# Designing a minibinder for NAD(P)H-hydrate epimerase

The target is NAD(P)H-hydrate epimerase from *Anaerococcus prevotii*.

Target sequence: MLVVDSKTMKKIDQYAIDVLKVPSICLVERAALAVIKNINLEKRTSFAIVVGVGNNGADGLAIARNLLAMGKYVEIYIVGDLTKQSQDFKLNLDSCKRLTDKIFEPKSIEDLAIMERNLEEVSTIIDAIFGTGLNRTVGGMQSYMISLINRTMKYTISVDIPSGLDGDSGRNWGEVVDSDLIISMQIMKRGVYEKSHFKDKCIVEDIGIPQKAIRAIL

Starting binder sequence: GAELRRRLDALMEAYLAFLREFAARLHRADPDFNGKTPDFLEQYFDKLKADPEGFRQYQSFRRQFDELRIAMKEARARAQ

Structure prediction before any mutation:
């Protein structure tokens, strides 16, 4: 089984995009379809999608757009500073805004309470807050969102890696999404591999990164 | 079961009350800091972490949620 750390995966991604000219939006769409492929859509018909503003969030919004296109009930919760959104994030957010009014940016303690109540009413949560940020410190807001998701006890699918799983972001908050299913993009991440309860819940999906990019870096 | 659900609901209510009271304390110390402040939640949680008593209470709630979550998972497994 092929396993990579965050630094190596980032190099593979950049090689595919910059050298091999794979459009990043194509990788985002393939990632979204890979997640949806693994959802029992007969059973799971309502979704809360929690996104950060980074690459994982762009994948989350593409998931939301596709689920909305299929007629599923979708609520979108954005965590983070929208002025820092990537182009792929912006494209999918703009599309989601044309498909639904249920796009929320919690900004107060009251907003968080409303969000928690709303999440109790959906069948499935999609965790797309942050992915392979192994050297990224989890802030208090992000830690609160992770614990909020876990408190619902709802079936939770994590995009790429459970949010918070750098494990060593410091003792500050120490929160990790308690995922029921993890859809890792292209290559299993070392953080998932090293935790048996997460490894056993992980499916690795091909998102169209060429083997040439993988061989060039590995 | 029903008892674990009631405990979860009570714990969630107490936690929200704590978060609201801490926000009120911050507002009394700085009237310009309130729910309309830009980046309120990011600043709120940074201030909570920097307050030893508040952070200890926050961590206590986190531990209680974790214990209750484990108990609820075990109860569901036995029911199957």

All structures and binding outcomes here are computed predictions, not laboratory measurements.

## Design 1

What does Glu42Met + Arg62Leu + Arg69Ser do to the binder's affinity?

Prediction: It leaves it about the same, so the starting binder stays. Position 42 only grazes target Met141 either way. On helix 3, Leu62 rests against target Glu175 without arginine's salt bridge, and the short Ser69 scarcely reaches target Asn150 and Met153. New hydrogen bonds from binder Lys49 to the target's backbone may offset these losses.

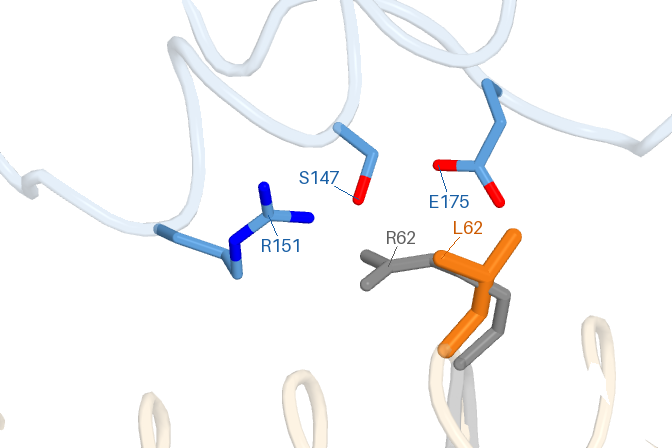
Arg62Leu near target Ser147, Arg151 and Glu175, with the old side chain gray, the new one orange and target residues blue. Here and below, any dashes link polar atoms that lie close in one sampled model; only those that persist from model to model count as bonds in the text.

## Design 2

Is Leu41Ser harmful or helpful?

Prediction: Very harmful, apparently, and it is dropped. From helix 2, Leu41 nestles against target Pro106, Lys107, Ser108, Ile109, Leu112 and Met141. With serine, the binder cannot be placed reliably. A small polar side chain probably cannot fill this partly hydrophobic patch.

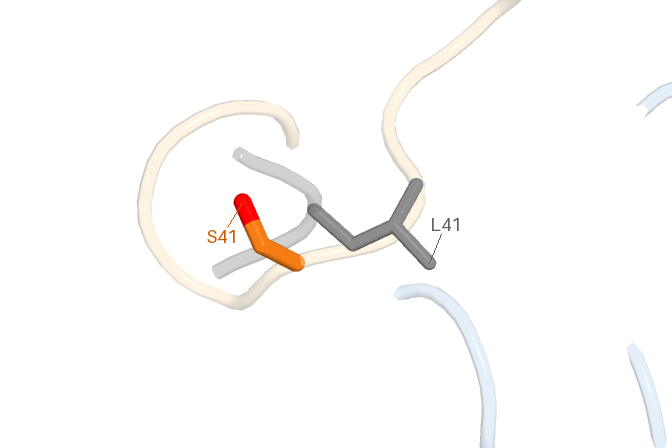
Leu41Ser, with the old binder laid onto the new pose and no target residue near enough to draw.

## Design 3

After Leu19Phe + Arg20Tyr + Phe45Thr, does binding go down?

Prediction: Yes, sharply, and the set is discarded. Originally, Leu19 touches target Tyr144, Arg20 pairs with target Glu110, and Phe45 lies against target Leu112, Gly140, Met141, Tyr144 and Trp173. The variant has no dependable pose. Losing the Phe45 ring is a plausible cause, but the other replacements may contribute.

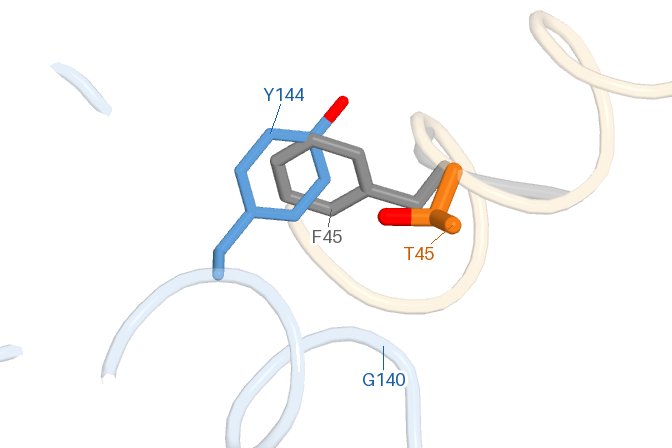
Phe45Thr near target Gly140 and Tyr144, with the old binder laid onto the new pose.

## Design 4

How does Tyr15Val + Arg20Lys + Phe40Ser affect affinity?

Prediction: It reduces it, so none is kept. Tyr15 leans on target Tyr144 and Arg151, and Phe40 on target Ser108, whereas the smaller valine and serine make no lasting contact. Lys20 still touches target Glu110, but the salt bridge is gone. Any of these losses could matter.

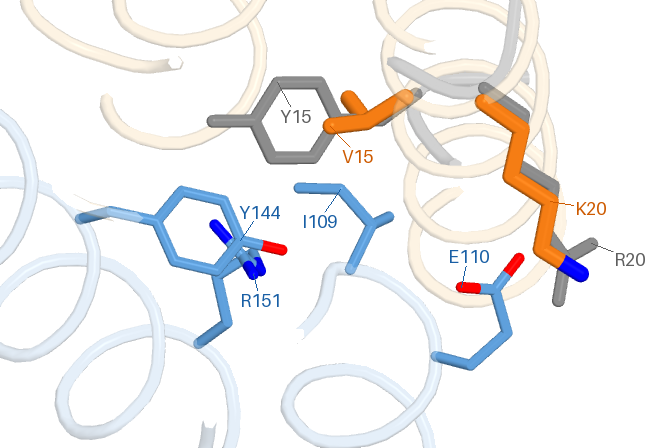
Arg20Lys + Tyr15Val near target Ile109, Glu110, Tyr144 and Arg151.

## Design 5

Does Leu19Ile + Arg20Lys + Arg69Trp help or harm?

Prediction: It harms binding severely and is set aside. The original residues meet target Tyr144, Glu110, and the Asn150 and Met153 pair, respectively. No trustworthy pose emerges for the variant, so contacts cannot show whether the bulky tryptophan or the subtler replacements are responsible.

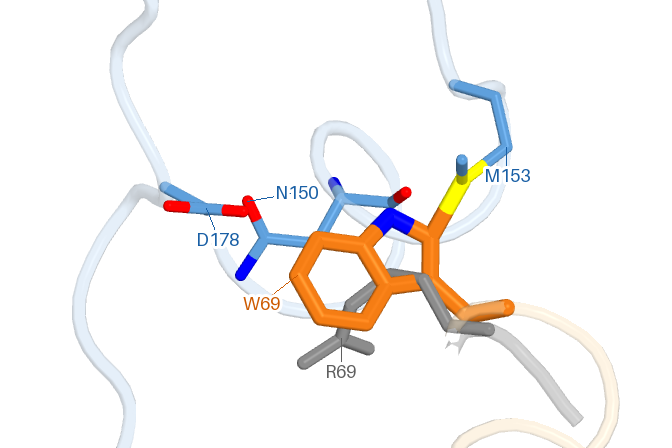
Arg69Trp near target Asn150, Met153 and Asp178.

## Design 6

Does binding fall after Phe55Trp?

Prediction: Yes, it falls, and phenylalanine stays. Phe55, on helix 3, sits against target Trp173, while the larger tryptophan merely brushes target Gly140. Binder Arg5 also loses its salt bridge to target Glu120. Contacts gained elsewhere seem not to repay the lost aromatic packing and charge pair.

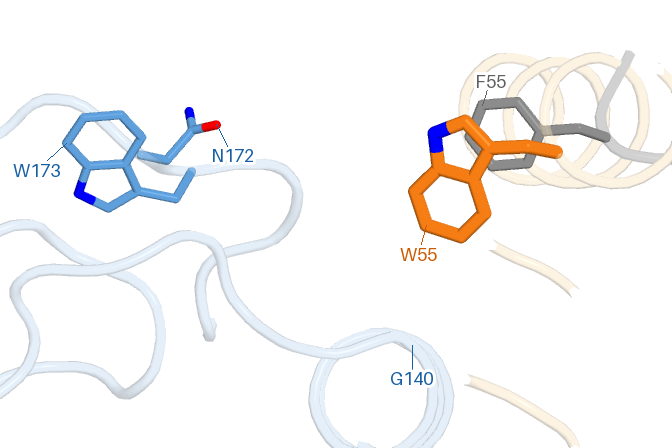
Phe55Trp near target Gly140, Asn172 and Trp173.

## Design 7

What does Tyr44Ile do to affinity?

Prediction: It lowers it, so tyrosine is retained. Both side chains touch target Ile109, but with isoleucine the binder shifts. Its Arg20 loses the salt bridge to target Glu110, and its Leu41 leaves target Lys107 and Ser108. The flat ring may seat helix 2 in a way that a shorter, branched side chain cannot.

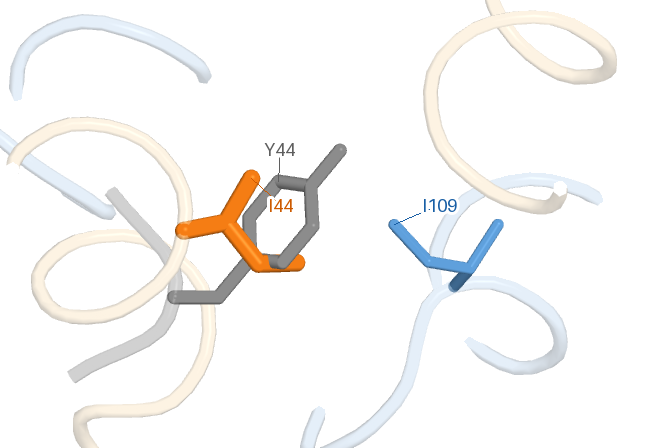
Tyr44Ile beside target Ile109.

## Design 8

Is Phe65Tyr harmful or helpful?

Prediction: Strongly harmful, it seems, and it is dropped. The ring still lies against target Arg151, and the added hydroxyl hydrogen-bonds to the target backbone at Ser147, Asn150 and Arg151. However, binder Arg5, Met12 and Tyr15 lose their respective contacts with target Glu120, Glu116 and Arg151. Accommodating the hydroxyl may cost helix 1 more than the new bonds return.

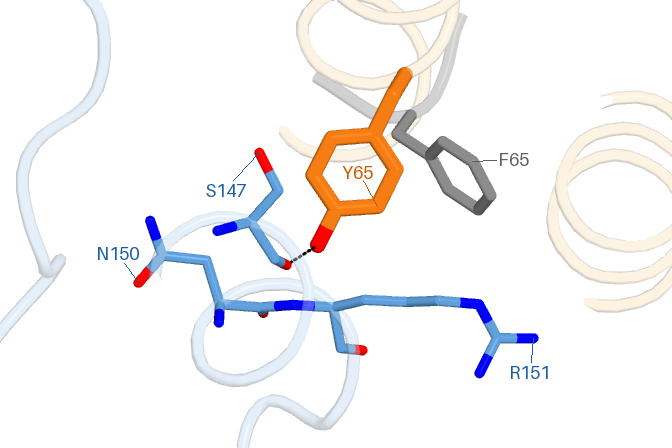
Phe65Tyr near target Ser147, Asn150 and Arg151.

## Design 9

After Arg62Glu, does binding go down?

Prediction: No, it goes up, making this the best design so far. Arg62 forms a salt bridge with target Glu175. Glu62 instead pairs with target Arg151 and hydrogen-bonds to target Ser147. These bonds appear to outweigh the repulsion expected from the nearby Glu175.

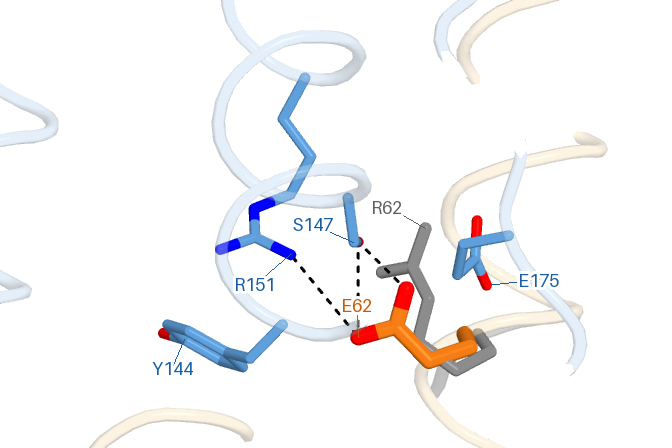
Arg62Glu near target Tyr144, Ser147, Arg151 and Glu175.

## Design 10

What happens to affinity with Leu8Phe + Asp39Asn + Phe65Ile?

Prediction: It rises, and all three join Glu62 in the best design so far. Phe8 reaches target Arg151, where leucine has no stable contact, and Ile65 preserves packing on that same arginine. Loop residue Asn39 only skims target Asp81. More nonpolar cover for the arginine's long side chain may explain the gain, though no replacement is tested alone.

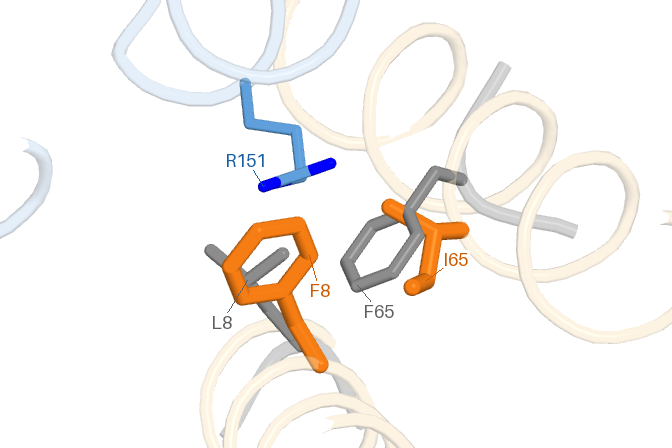
Phe65Ile + Leu8Phe around target Arg151.

## Design 11

Does Phe40Tyr help or harm?

Prediction: Neither, apparently, so Phe40 remains. Either ring rests on target Ser108, and the extra hydroxyl finds no hydrogen-bond partner on the target. The shared ring probably supplies what this position needs.

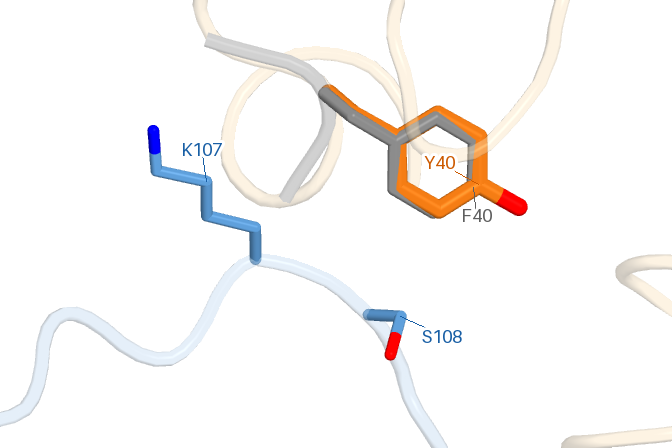
Phe40Tyr near target Lys107 and Ser108.

## Design 12

Does binding weaken after Tyr15Gln + Arg20His + Lys73Asn?

Prediction: No, it stays about level, and the set is not adopted. Gln15 exchanges packing on target Tyr144 for a hydrogen bond to target Arg151. His20 touches target Ile109 and Glu110, and Asn73 stays against target Met153, but the salt bridges to target Glu110 and Asp178 disappear. Gains and losses may cancel.

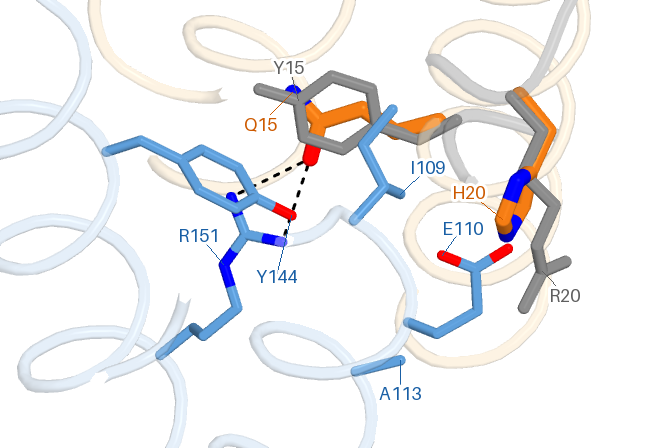
Arg20His + Tyr15Gln near target Ile109, Glu110, Tyr144 and Arg151.

## Design 13

What does Met12Lys + Tyr15Glu + Gly35Glu do to affinity?

Prediction: It raises it, and this becomes the best design so far. Lys12 keeps methionine's contact with target Arg151 and adds salt bridges to target Glu116 and Glu120. Glu15 gives up target Tyr144 to pair with the same arginine. In the loop, Glu35 settles on target Ser108, whereas glycine only grazes target Lys107. Matching charges along helix 1 is a likely explanation, although the credit belongs to the set.

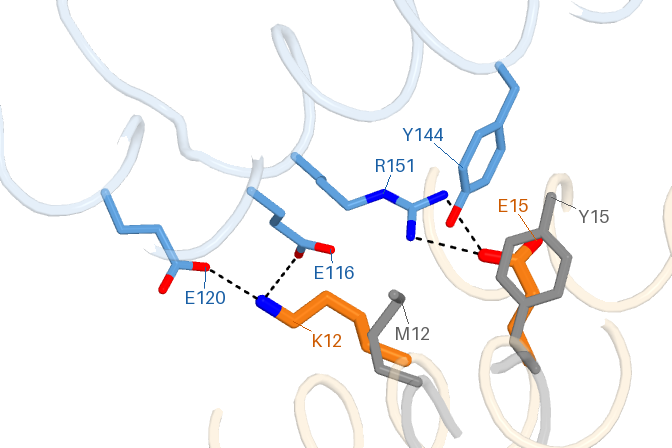
Met12Lys + Tyr15Glu near target Glu116, Glu120, Tyr144 and Arg151.

## Design 14

Is Lys73Arg harmful or helpful?

Prediction: Neither, it appears, and lysine stays. Arginine preserves the salt bridge to target Asp178 but lacks lysine's packing on target Met153. Either positive side chain seems to suit this acidic neighbor.

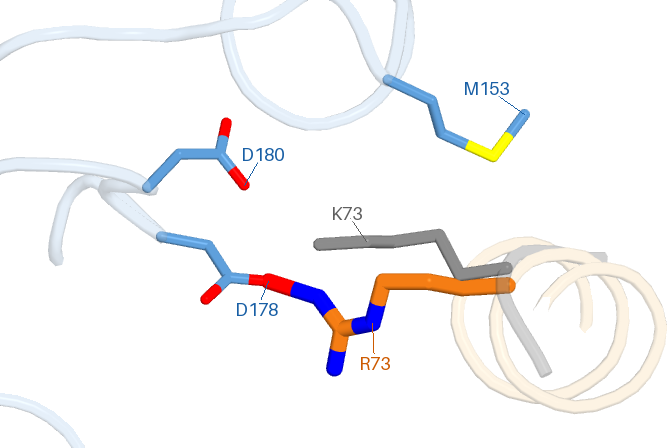
Lys73Arg near target Met153, Asp178 and Asp180.

## Design 15

After Glu35Pro + Phe40Tyr + Tyr44Phe, does binding drop?

Prediction: No, it holds roughly steady, and the best design so far is unchanged. Positions 35 and 40 still meet target Ser108, and position 44 still meets target Ile109. Taken with Tyr44Ile, this suggests that the ring at 44 matters more than its hydroxyl.

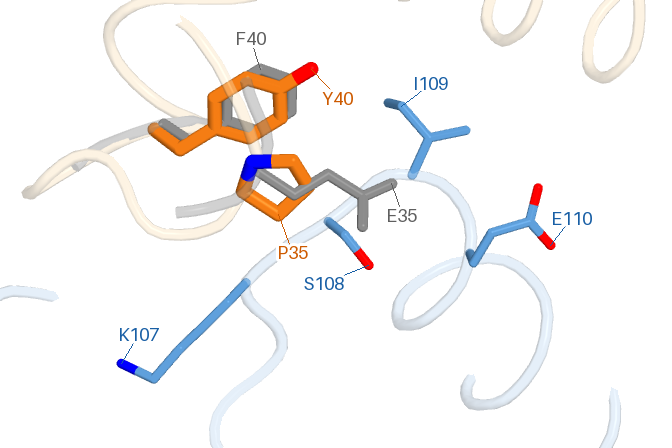
Phe40Tyr + Glu35Pro near target Lys107, Ser108, Ile109 and Glu110.

## Design 16

How does Glu62His affect affinity?

Prediction: It leaves it much the same, so Glu62 is kept. Histidine gives up the salt bridge to target Arg151 and the bond to target Ser147, but hydrogen-bonds to target Arg151 and Glu175 without the like-charge clash. A polar link to that arginine may count for more than a negative charge as such.

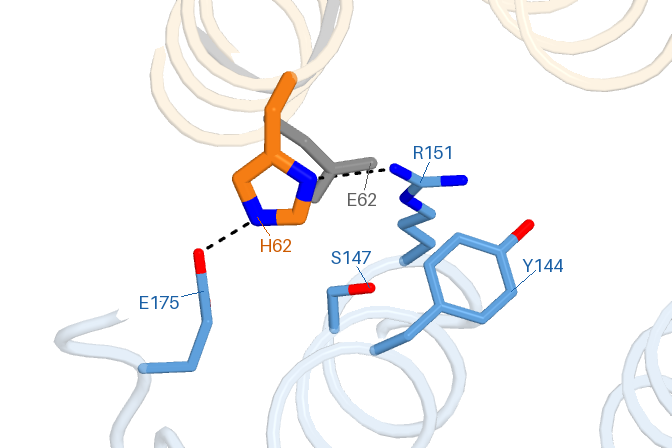
Glu62His near target Tyr144, Ser147, Arg151 and Glu175.

## Design 17

Does Phe55Trp + Tyr58Phe + Phe61Leu help or harm?

Prediction: Neither, apparently, and none is carried forward. Both rings at 58 lie against target Tyr144, while positions 55 and 61 have no persistent target contact before or after. Unlike in Design 6, Phe55 has no packing on target Trp173 to lose, which may be why tryptophan is now tolerated.

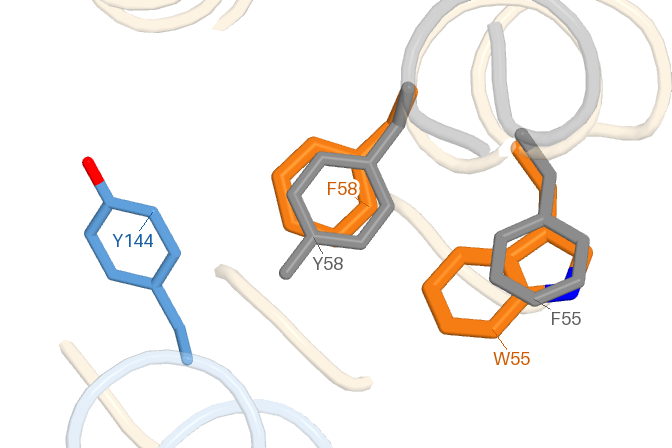
Tyr58Phe + Phe55Trp, shown with target Tyr144.

## Design 18

Does binding go down after Glu42Trp + Phe45Leu + Arg76Ser?

Prediction: Yes, it goes down, and the set is discarded. Trp42 keeps contact with target Met141 and spreads onto target Val79, Gly80 and Gln142. Leu45 retains target Gly140 and Met141 but loses target Tyr144, and Ser76 lets go of target Met153. The lost packing may outweigh tryptophan's wider reach, though the three effects cannot be separated.

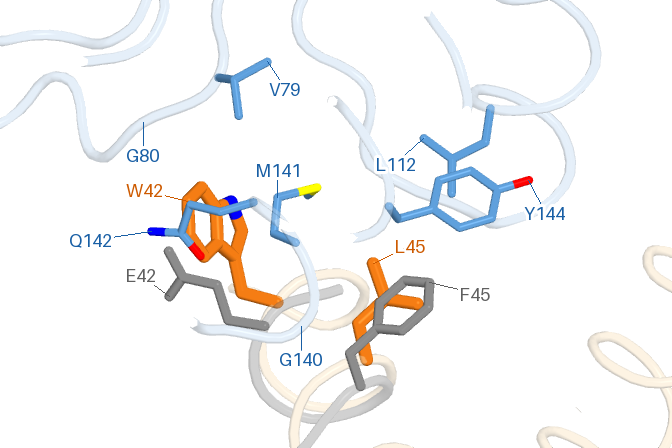
Phe45Leu + Glu42Trp near target Val79, Gly80, Gly140, Met141, Gln142 and Tyr144.

## The best design overall

Design 13 is the overall best and is predicted to bind far better than the starting binder. It carries Leu8Phe + Met12Lys + Tyr15Glu + Gly35Glu + Asp39Asn + Arg62Glu + Phe65Ile.

Final sequence: GAELRRRFDALKEAELAFLREFAARLHRADPDFNEKTPNFLEQYFDKLKADPEGFRQYQSFERQIDELRIAMKEARARAQ

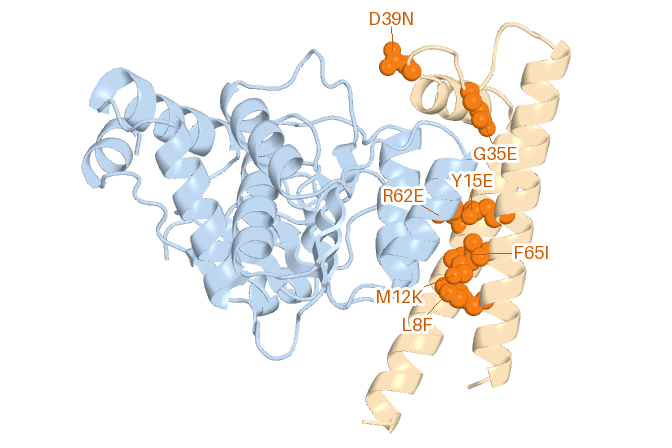
The final complex, with the target pale blue, the binder pale orange and side chains that differ from the start as orange spheres.

## What this target wants from a binder

On helix 2, the predictions favor a hydrophobic anchor: leucine at 41 against target Leu112 and Met141, and an aromatic ring at 44 against target Ile109. Phenylalanine at 45 and a ring at 40 also look useful, although their removal is seen only in combined replacements.

Around target Arg151, they favor nonpolar packing from binder positions 8 and 65, together with acidic or hydrogen-bonding partners at 15 and 62. Positive side chains suit the target's acidic patches: Lys12 facing target Glu116 and Glu120, Arg20 facing target Glu110, and lysine or arginine at 73 facing target Asp178. The last two salt bridges appear replaceable when other contacts form.

The predictions argue most directly against serine at 41, isoleucine at 44, tyrosine at 65, and tryptophan at 55 when phenylalanine there touches target Trp173. They favor new contacts that leave the rest of the interface well seated.